Our target is a nucleotidyl transferase AbiEii/AbiGii toxin family protein from Streptomyces.

Here is its sequence: MDDLHRQLIRIGLDALAEDYGYALAGGYAVQAHRIVNRVSDDVDLFAPFGRASREMEQAAERITTAYEAAGYTVEQVHLTPTYTRLNVTDAALGAQSKVELVAEFLHHTPVDSDLGPVLHRDDVASGKTSALFTRAEVRDAIDVAG

And here is our starting minibinder: GRWERLERAMYLQIERESLRYSNLPEETLRRIKRRARRAFKRLRRRAGDGEDPEEEPAIEEAVAAIVARAIAEVV

In silico complex, binder last:
Amino acid sequence: MDDLHRQLIRIGLDALAEDYGYALAGGYAVQAHRIVNRVSDDVDLFAPFGRASREMEQAAERITTAYEAAGYTVEQVHLTPTYTRLNVTDAALGAQSKVELVAEFLHHTPVDSDLGPVLHRDDVASGKTSALFTRAEVRDAIDVAG
Amino acid sequence: GRWERLERAMYLQIERESLRYSNLPEETLRRIKRRARRAFKRLRRRAGDGEDPEEEPAIEEAVAAIVARAIAEVV
């Protein structure tokens, strides 16, 4: 894991995990559960859909403030009730990373890690970020619900 | 009520995915929403009028699956 991404995950979860319910998702959550060994260019933080969709603007402000206090430059690219995209720049290193906040239906308690809470393996649905990989799992979920 | 909230959540998820992976053309979004709405109506009919809280996680997962499938079939 890239040192920049490790720092952005730590700071992001320190800002949002306890007060807003966010946990690490996406490629680094897949890696943390040792499902596949993939390098990721993004930081993805998820929180439960109902809560996160009502609190998205406050969460975006909280994490932006935390990143700025750590010396990063933050650009808010998108802000909707269910989705925030930030571009976070370390000007000293000339490095940038995308950080996403996502409101998502989650059904399991996150698990602890060295970086903070990580989505439970059963909530790490790579189909929501890679449709081809998880289409079979999506069909199974519909059948069980149906 | 419950079904109105779930339908709104479904459309919000579709719009979120459009922003997340690239702005999709408006006509593509309309096709995705139409497919998702048809599947949502089937889900609602099968679930019935009950409001059993123990069913809610499975129903929410089915809504998320409807969105993922609708995107995959159009895109």
């Amino acid at each position: 894991m890239d040192d920049l991404h490790r720092q952005l995950i730590r700071i992001g979860l320190d800002a949002l995990a306890e007060d807003y319910g966010y946990a690490l998702a996406g490629g680094y959550a897949v890696q943390a559960h040792r499902i596949v060994n993939r390098v990721s260019d993004d930081v993805d933080l998820f929180a439960p859909f109902g809560r996160a969709s009502r609190e998205m603007e406050q969460a975006a402000e909280r994490i932006t403030t935390a990143y700025e206090a750590a010396g990063y430059t933050v650009e808010q690219v998108h802000l909707t009730p269910t989705y925030t995209r930030l571009n976070v720049t370390d000007a000293a290193l000339g490095a940038q990373s995308k950080v996403e906040l996502v409101a998502e239906f989650l059904h399991h308690t996150p698990v602890d890690s060295d970086l903070g809470p990580v989505l439970h393996r059963d909530d790490v649905a790579s189909g929501k970020t890679s449709a081809l990989f998880t289409r079979a799992e999506v069909r199974d979920a519909i059948d069980v619900a149906g | 009520g419950r079904w109105e909230r779930l339908e709104r959540a479904m459309y919000l998820q579709i719009e979120r995915e459009s922003l997340r992976y690239s702005n999709l053309p408006e006509e593509t979004l309309r096709r995705i929403k139409r497919r998702a709405r048809r599947a949502f109506k089937r889900l609602r009919r099968r679930a019935g009028d009950g409001e059993d809280p123990e069913e809610e996680p499975a129903i929410e997962e089915a809504v998320a699956a409807i969105v993922a499938r609708a995107i995959a079939e159009v895109v």

Every structure is computed rather than measured, and every verdict on binding is a prediction drawn from a modeled interface.

We begin with R16G/E60Q, and predicted affinity stands far below that of the starting design. On binder helix 1, R16 lies against the target's T82, Y83 and V102, hydrogen-bonds to the A103 backbone and forms a salt bridge with E104. On helix 3, E60 rests on target F105. Glycine has no side chain to do the arginine's work, and the variant finds no reliable pose. The start remains our working design.

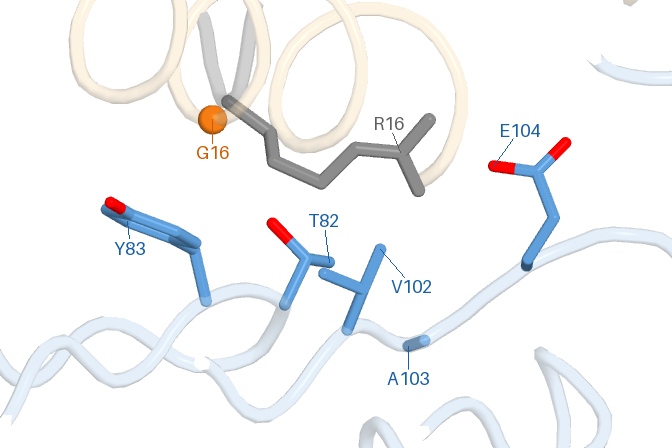
R16G beside target T82, Y83, V102, A103 and E104, with old side chains gray, new ones orange and target residues blue. Dashes in these pictures mark polar contacts in a single prediction; some don't hold up in repeat predictions, and the text doesn't count them.

Next, Q13M/E61R in the binder: predicted to bind far better. M13 keeps the glutamine's contacts with target F49 and F105, and its nonpolar side chain plausibly suits those rings better. R61 settles against target H107, which the glutamate only grazes. The pose shifts, and either replacement could be responsible. Both enter the working design.

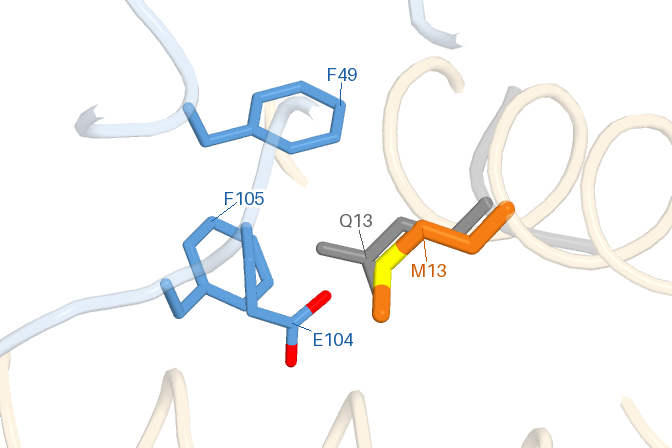
Q13M with target F49, E104 and F105.

Against the target, the A9Y/R16Y variant is predicted to perform far worse than the working design. No dependable pose emerges. Tyrosine may be too bulky where binder A9 meets target F49, and at position 16 it cannot supply the salt bridge to target E104.

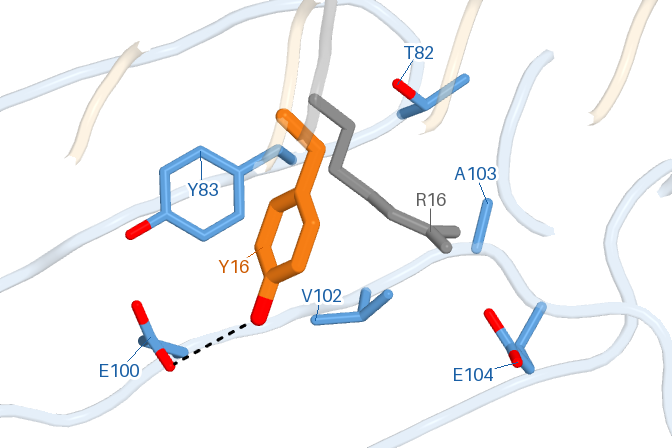
R16Y among target T82, Y83, E100, V102, A103 and E104.

When L19M/Y21R is modeled, the stability of the complex is about unchanged. M19 keeps target H78 and Y83 and adds T80, while R21 gives up the tyrosine's packing and hydrogen bond with target R135. In the shifted pose these helix 1 changes may cancel, or both may matter little. We carry neither forward from this round.

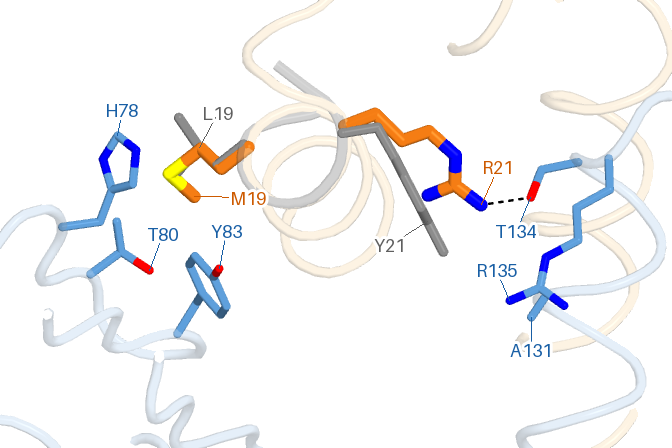
L19M/Y21R with target H78, T80, Y83 and R135.

After L12I/R16T, computed affinity falls far below that of the working design. I12 still touches target F49 and T82. T16 hydrogen-bonds to target T82 and meets Y83, but loses V102, A103 and E104, presumably because it is short and uncharged. As the binder moves, its M13 also leaves target F49.

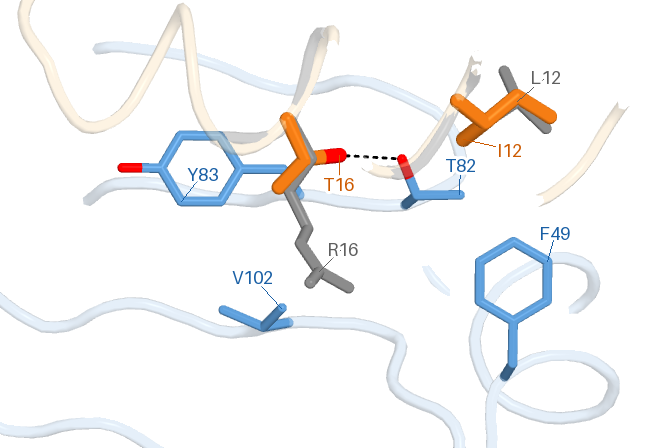
L12I/R16T near target F49, T82, Y83 and V102, with the old binder laid onto the new pose.

Now L12M/Y21R: a better binder, by prediction. The pose adjusts, and M12 reaches target P81 while keeping F49 and T82. R21 again lets go of target R135. Since Y21R brings no net gain alongside L19M, we might suspect the flexible methionine, fitting along this target loop, though no variant tests it alone. Both replacements join the working design.

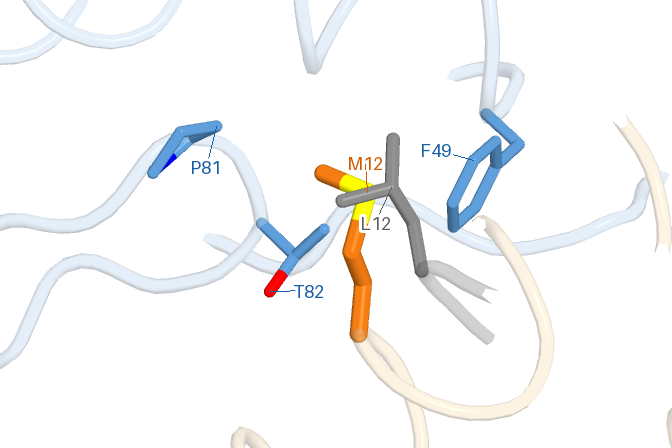
L12M against target F49, P81 and T82.

On this new background, the R16G/E60Q variant performs far worse in the model. The binder adopts a different pose, in which G16 has no lasting contact. Position 60 trades target F105 and a hydrogen bond to H107 for V138, R139 and a hydrogen bond to R135. Those new partners apparently cannot make up for the old ones.

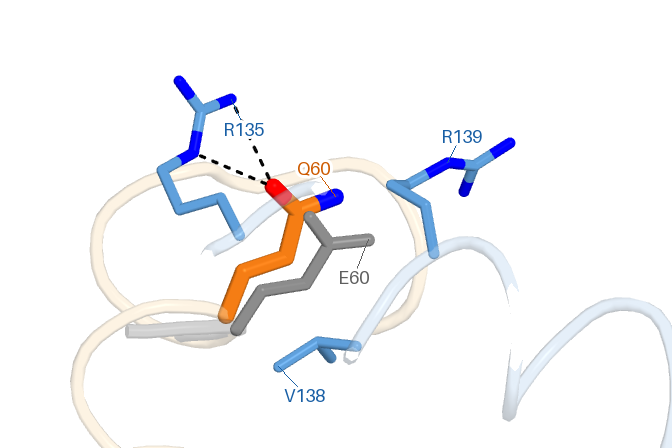
E60Q near target R135, V138 and R139, with the old binder laid onto the new pose.

When we model Y11F/R16G, the complex is greatly destabilized. Neither ring at binder position 11 holds the target steadily. G16 merely brushes target T82 and Y83, and the shifted binder loses the contact between its A68 and target S130. The missing arginine is the likelier cause.

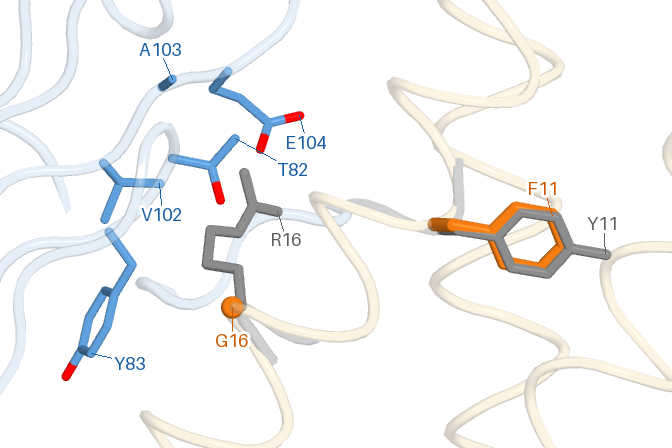
Y11F/R16G with target T82, Y83, V102, A103 and E104.

Expected affinity after P57R/R61G stands below that of the working design. Both positions are on helix 3, facing target H107. The pose shifts, with R57 keeping the proline's contact and G61 hardly reaching the histidine. An arginine at 57 seems to be no substitute for one at 61, and glycine may also loosen the helix.

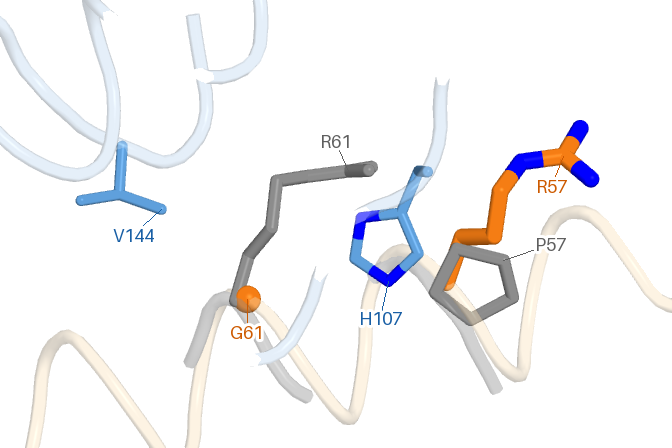
P57R/R61G with target H107 and V144.

A47R/I59L in the binder: predicted to be on par with the working design. These positions, on helices 2 and 3, have no stable target contact before or after. A shift brings binder A9, A68 and I71 against target F105, F133 and T134, respectively, but additional contacts need not mean a better design. We keep what we have.

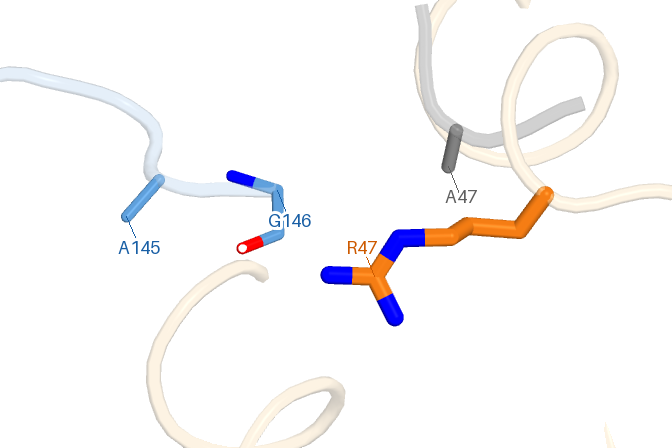
A47R with target A145 and G146.

Against the target, the M13A/R42M variant is expected to do far worse. Position 42, on helix 2, stays out of steady contact, while A13 loses the methionine's hold on target F49 and F105. The pose moves, parting binder R61 from target H107 and binder V63 from F105. Alanine is probably too small to fill the space beside those phenylalanines.

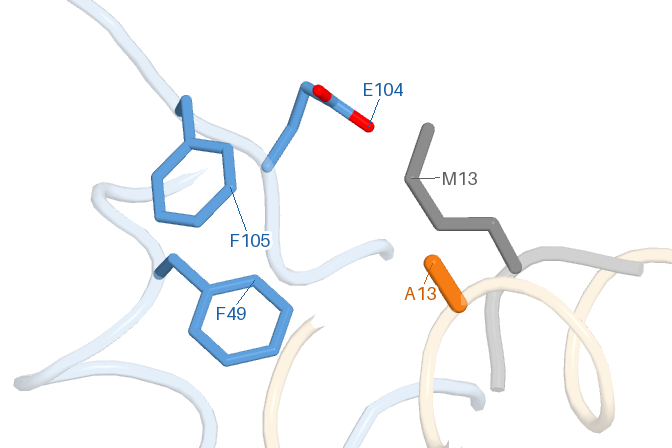
M13A with target F49, E104 and F105.

Modeling R20E/R69E leaves the complex much less stable. On helix 1, R20 forms salt bridges with target D44 and E100. E20 keeps the packing on target Y83, but loses both bridges and puts a negative charge near E100, where it is probably repelled. On helix 3, E69 gains salt bridges to target R135 and R139, evidently too little compensation. Binder A68 also slips off target S130.

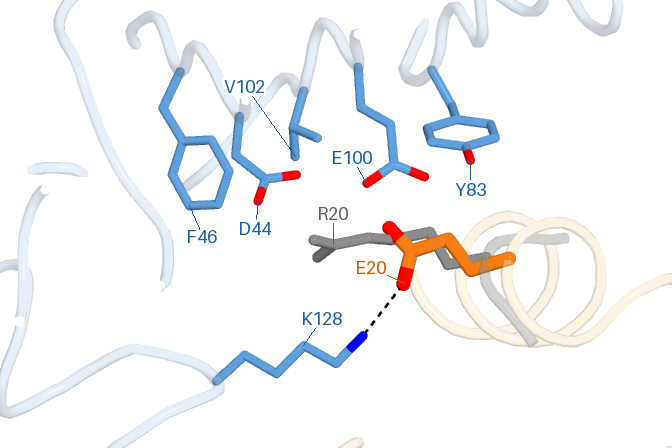
R20E among target D44, F46, Y83, E100, V102 and K128.

With A9E/A62R, predicted affinity stands about level with that of the working design. E9 keeps target F49 and adds F105, while position 62, on helix 3, goes from grazing target I142 to grazing E137 and V138. Meanwhile, binder M12 and A68 lose target P81 and S130, respectively. Gains and losses may balance, and the working design stays.

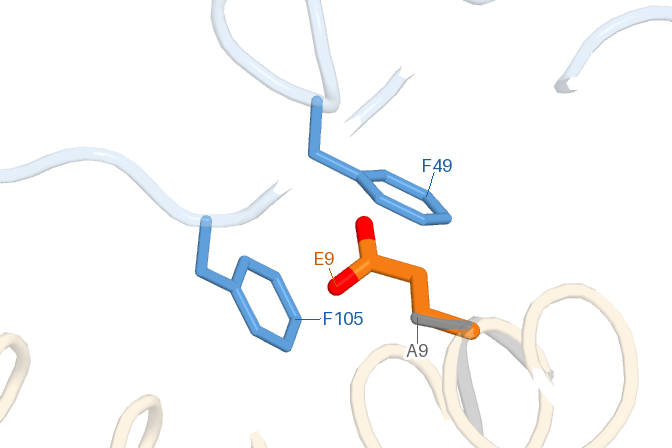
A9E beside target F49 and F105.

Then E15K/E73F: likely a poorer binder, according to the model. Neither position, on helices 1 and 3, engages the target consistently before or after. The pose shifts, and the backbone of binder M12 even gains a hydrogen bond to target T82. The contacts don't explain this decline.

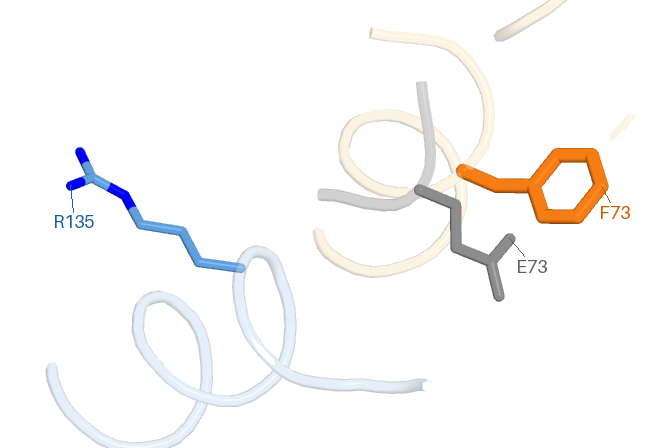
E73F with target R135.

The A9L/R61Q variant performs far worse in prediction than the working design. L9 still meets target F49, and Q61 touches both F105 and H107. But the pose shifts: binder M13 leaves F49, P57 leaves H107, and E60 loses its hydrogen bond to that histidine. The cost may lie with these neighbors, though we cannot say which replacement disturbs them.

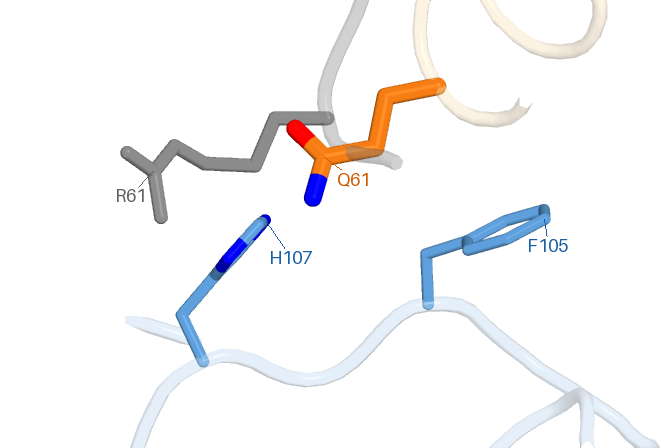
R61Q beside target F105 and H107.

When L19Y/R20Y is modeled, the complex is severely destabilized. There is no trustworthy pose to inspect. In the working design, L19 rests on target H78 and Y83, and R20 pairs with target D44 and E100. Adjacent tyrosines remove that positive charge and may crowd the target's strands.

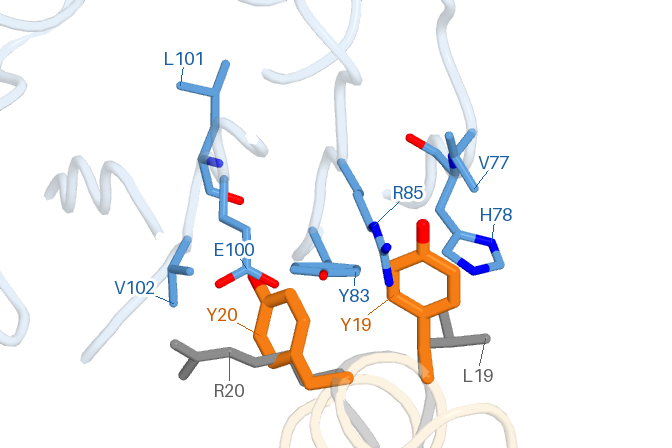
L19Y/R20Y laid onto the earlier design's pose, near target H78, Y83, R85, E100 and V102.

Computed affinity after E60H/I66F stands far below that of the working design. H60 preserves both the packing on target F105 and the hydrogen bond to H107, and position 66, also on helix 3, has no regular partner either way. The binder shifts, however, and its R61 loses H107. That may contribute, but hardly explains so large a drop.

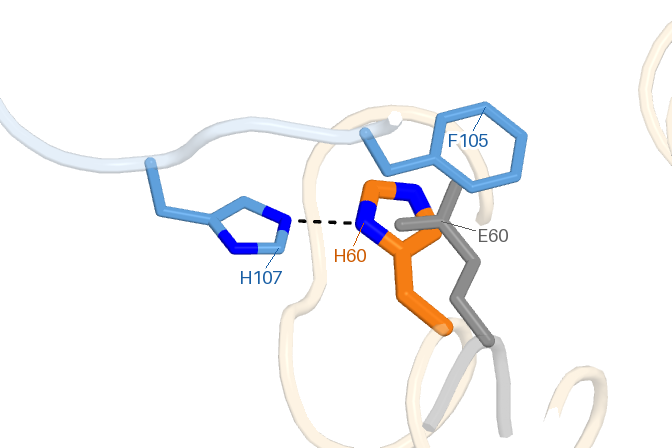
E60H beside target F105 and H107.

R20Q/E60K in the binder: expected to bind far more poorly. Q20 retains target Y83 but cannot form salt bridges with D44 and E100. K60 touches target F105 and H107 without the former hydrogen bond. In the shifted pose, binder A68 gains target F133, while binder M13, R16 and P57 lose F49, T82 and H107, respectively. Simply neutralizing position 20 may be costly, although E60K could share the blame.

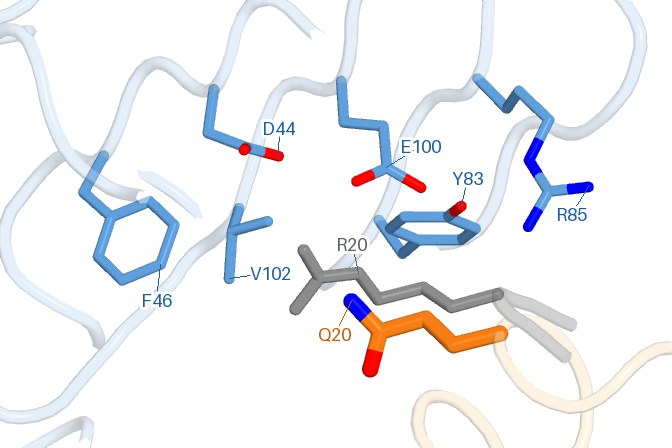
R20Q among target D44, F46, Y83, R85, E100 and V102.

Against the target, the R16G/R69A variant is predicted to fare far worse. G16 only skims target T82 and Y83, and binder R61 loses target H107. There are gains: binder A69 settles on target V138, binder E73 forms a salt bridge with target R135, and the M12 backbone hydrogen-bonds to target T82. Again, contacts elsewhere seem unable to replace the network around R16.

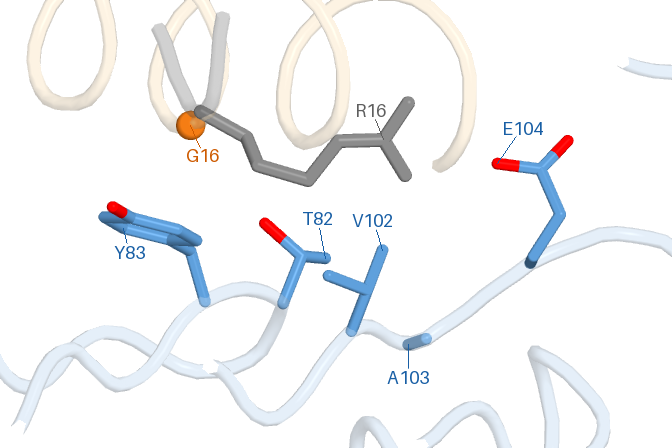
R16G with target T82, Y83, V102, A103 and E104.

That leaves the design from round six as the best overall. It carries L12M/Q13M/Y21R/E61R, has a confidently modeled interface, and is predicted to bind far better than the start.

Here is its sequence: GRWERLERAMYMMIERESLRRSNLPEETLRRIKRRARRAFKRLRRRAGDGEDPEEEPAIERAVAAIVARAIAEVV

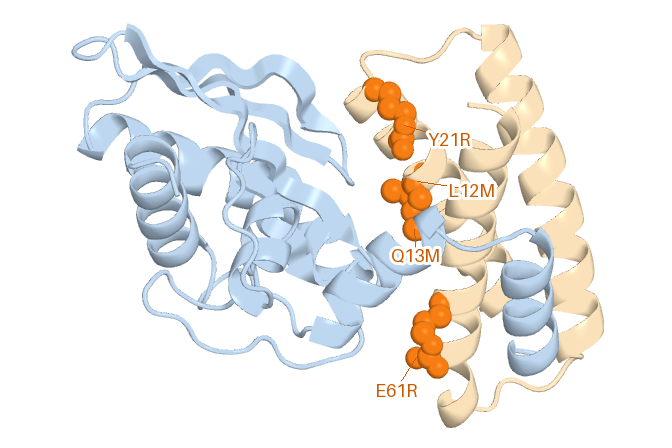
The whole final complex, with the target pale blue, the binder pale orange and side chains that differ from the start as orange spheres.

So what does this target want? The predictions favor two arginines on binder helix 1. R16 lies across target T82, Y83 and V102 and reaches the A103 backbone and E104, while R20 pairs with target D44 and E100. Every variant lacking either arginine fares far worse, though each also carries a second replacement.

Around them, the predictions favor sizable nonpolar side chains: methionine at 12 against target F49, P81 and T82, methionine at 13 against F49 and F105, and leucine, or perhaps methionine, at 19 against H78 and Y83. On helix 3, they favor keeping P57, E60, R61 and V63 along the target loop bearing F105 and H107. The tyrosine at binder position 21 appears dispensable.

They argue against shrinking 13 or 16, removing the positive charge at 16 or 20, and disturbing the hold of 60 and 61 on target H107. And be wary of trading any of this for contacts near target R135 and R139, because in these models such gains never rescue a binder that has lost R16 or R20.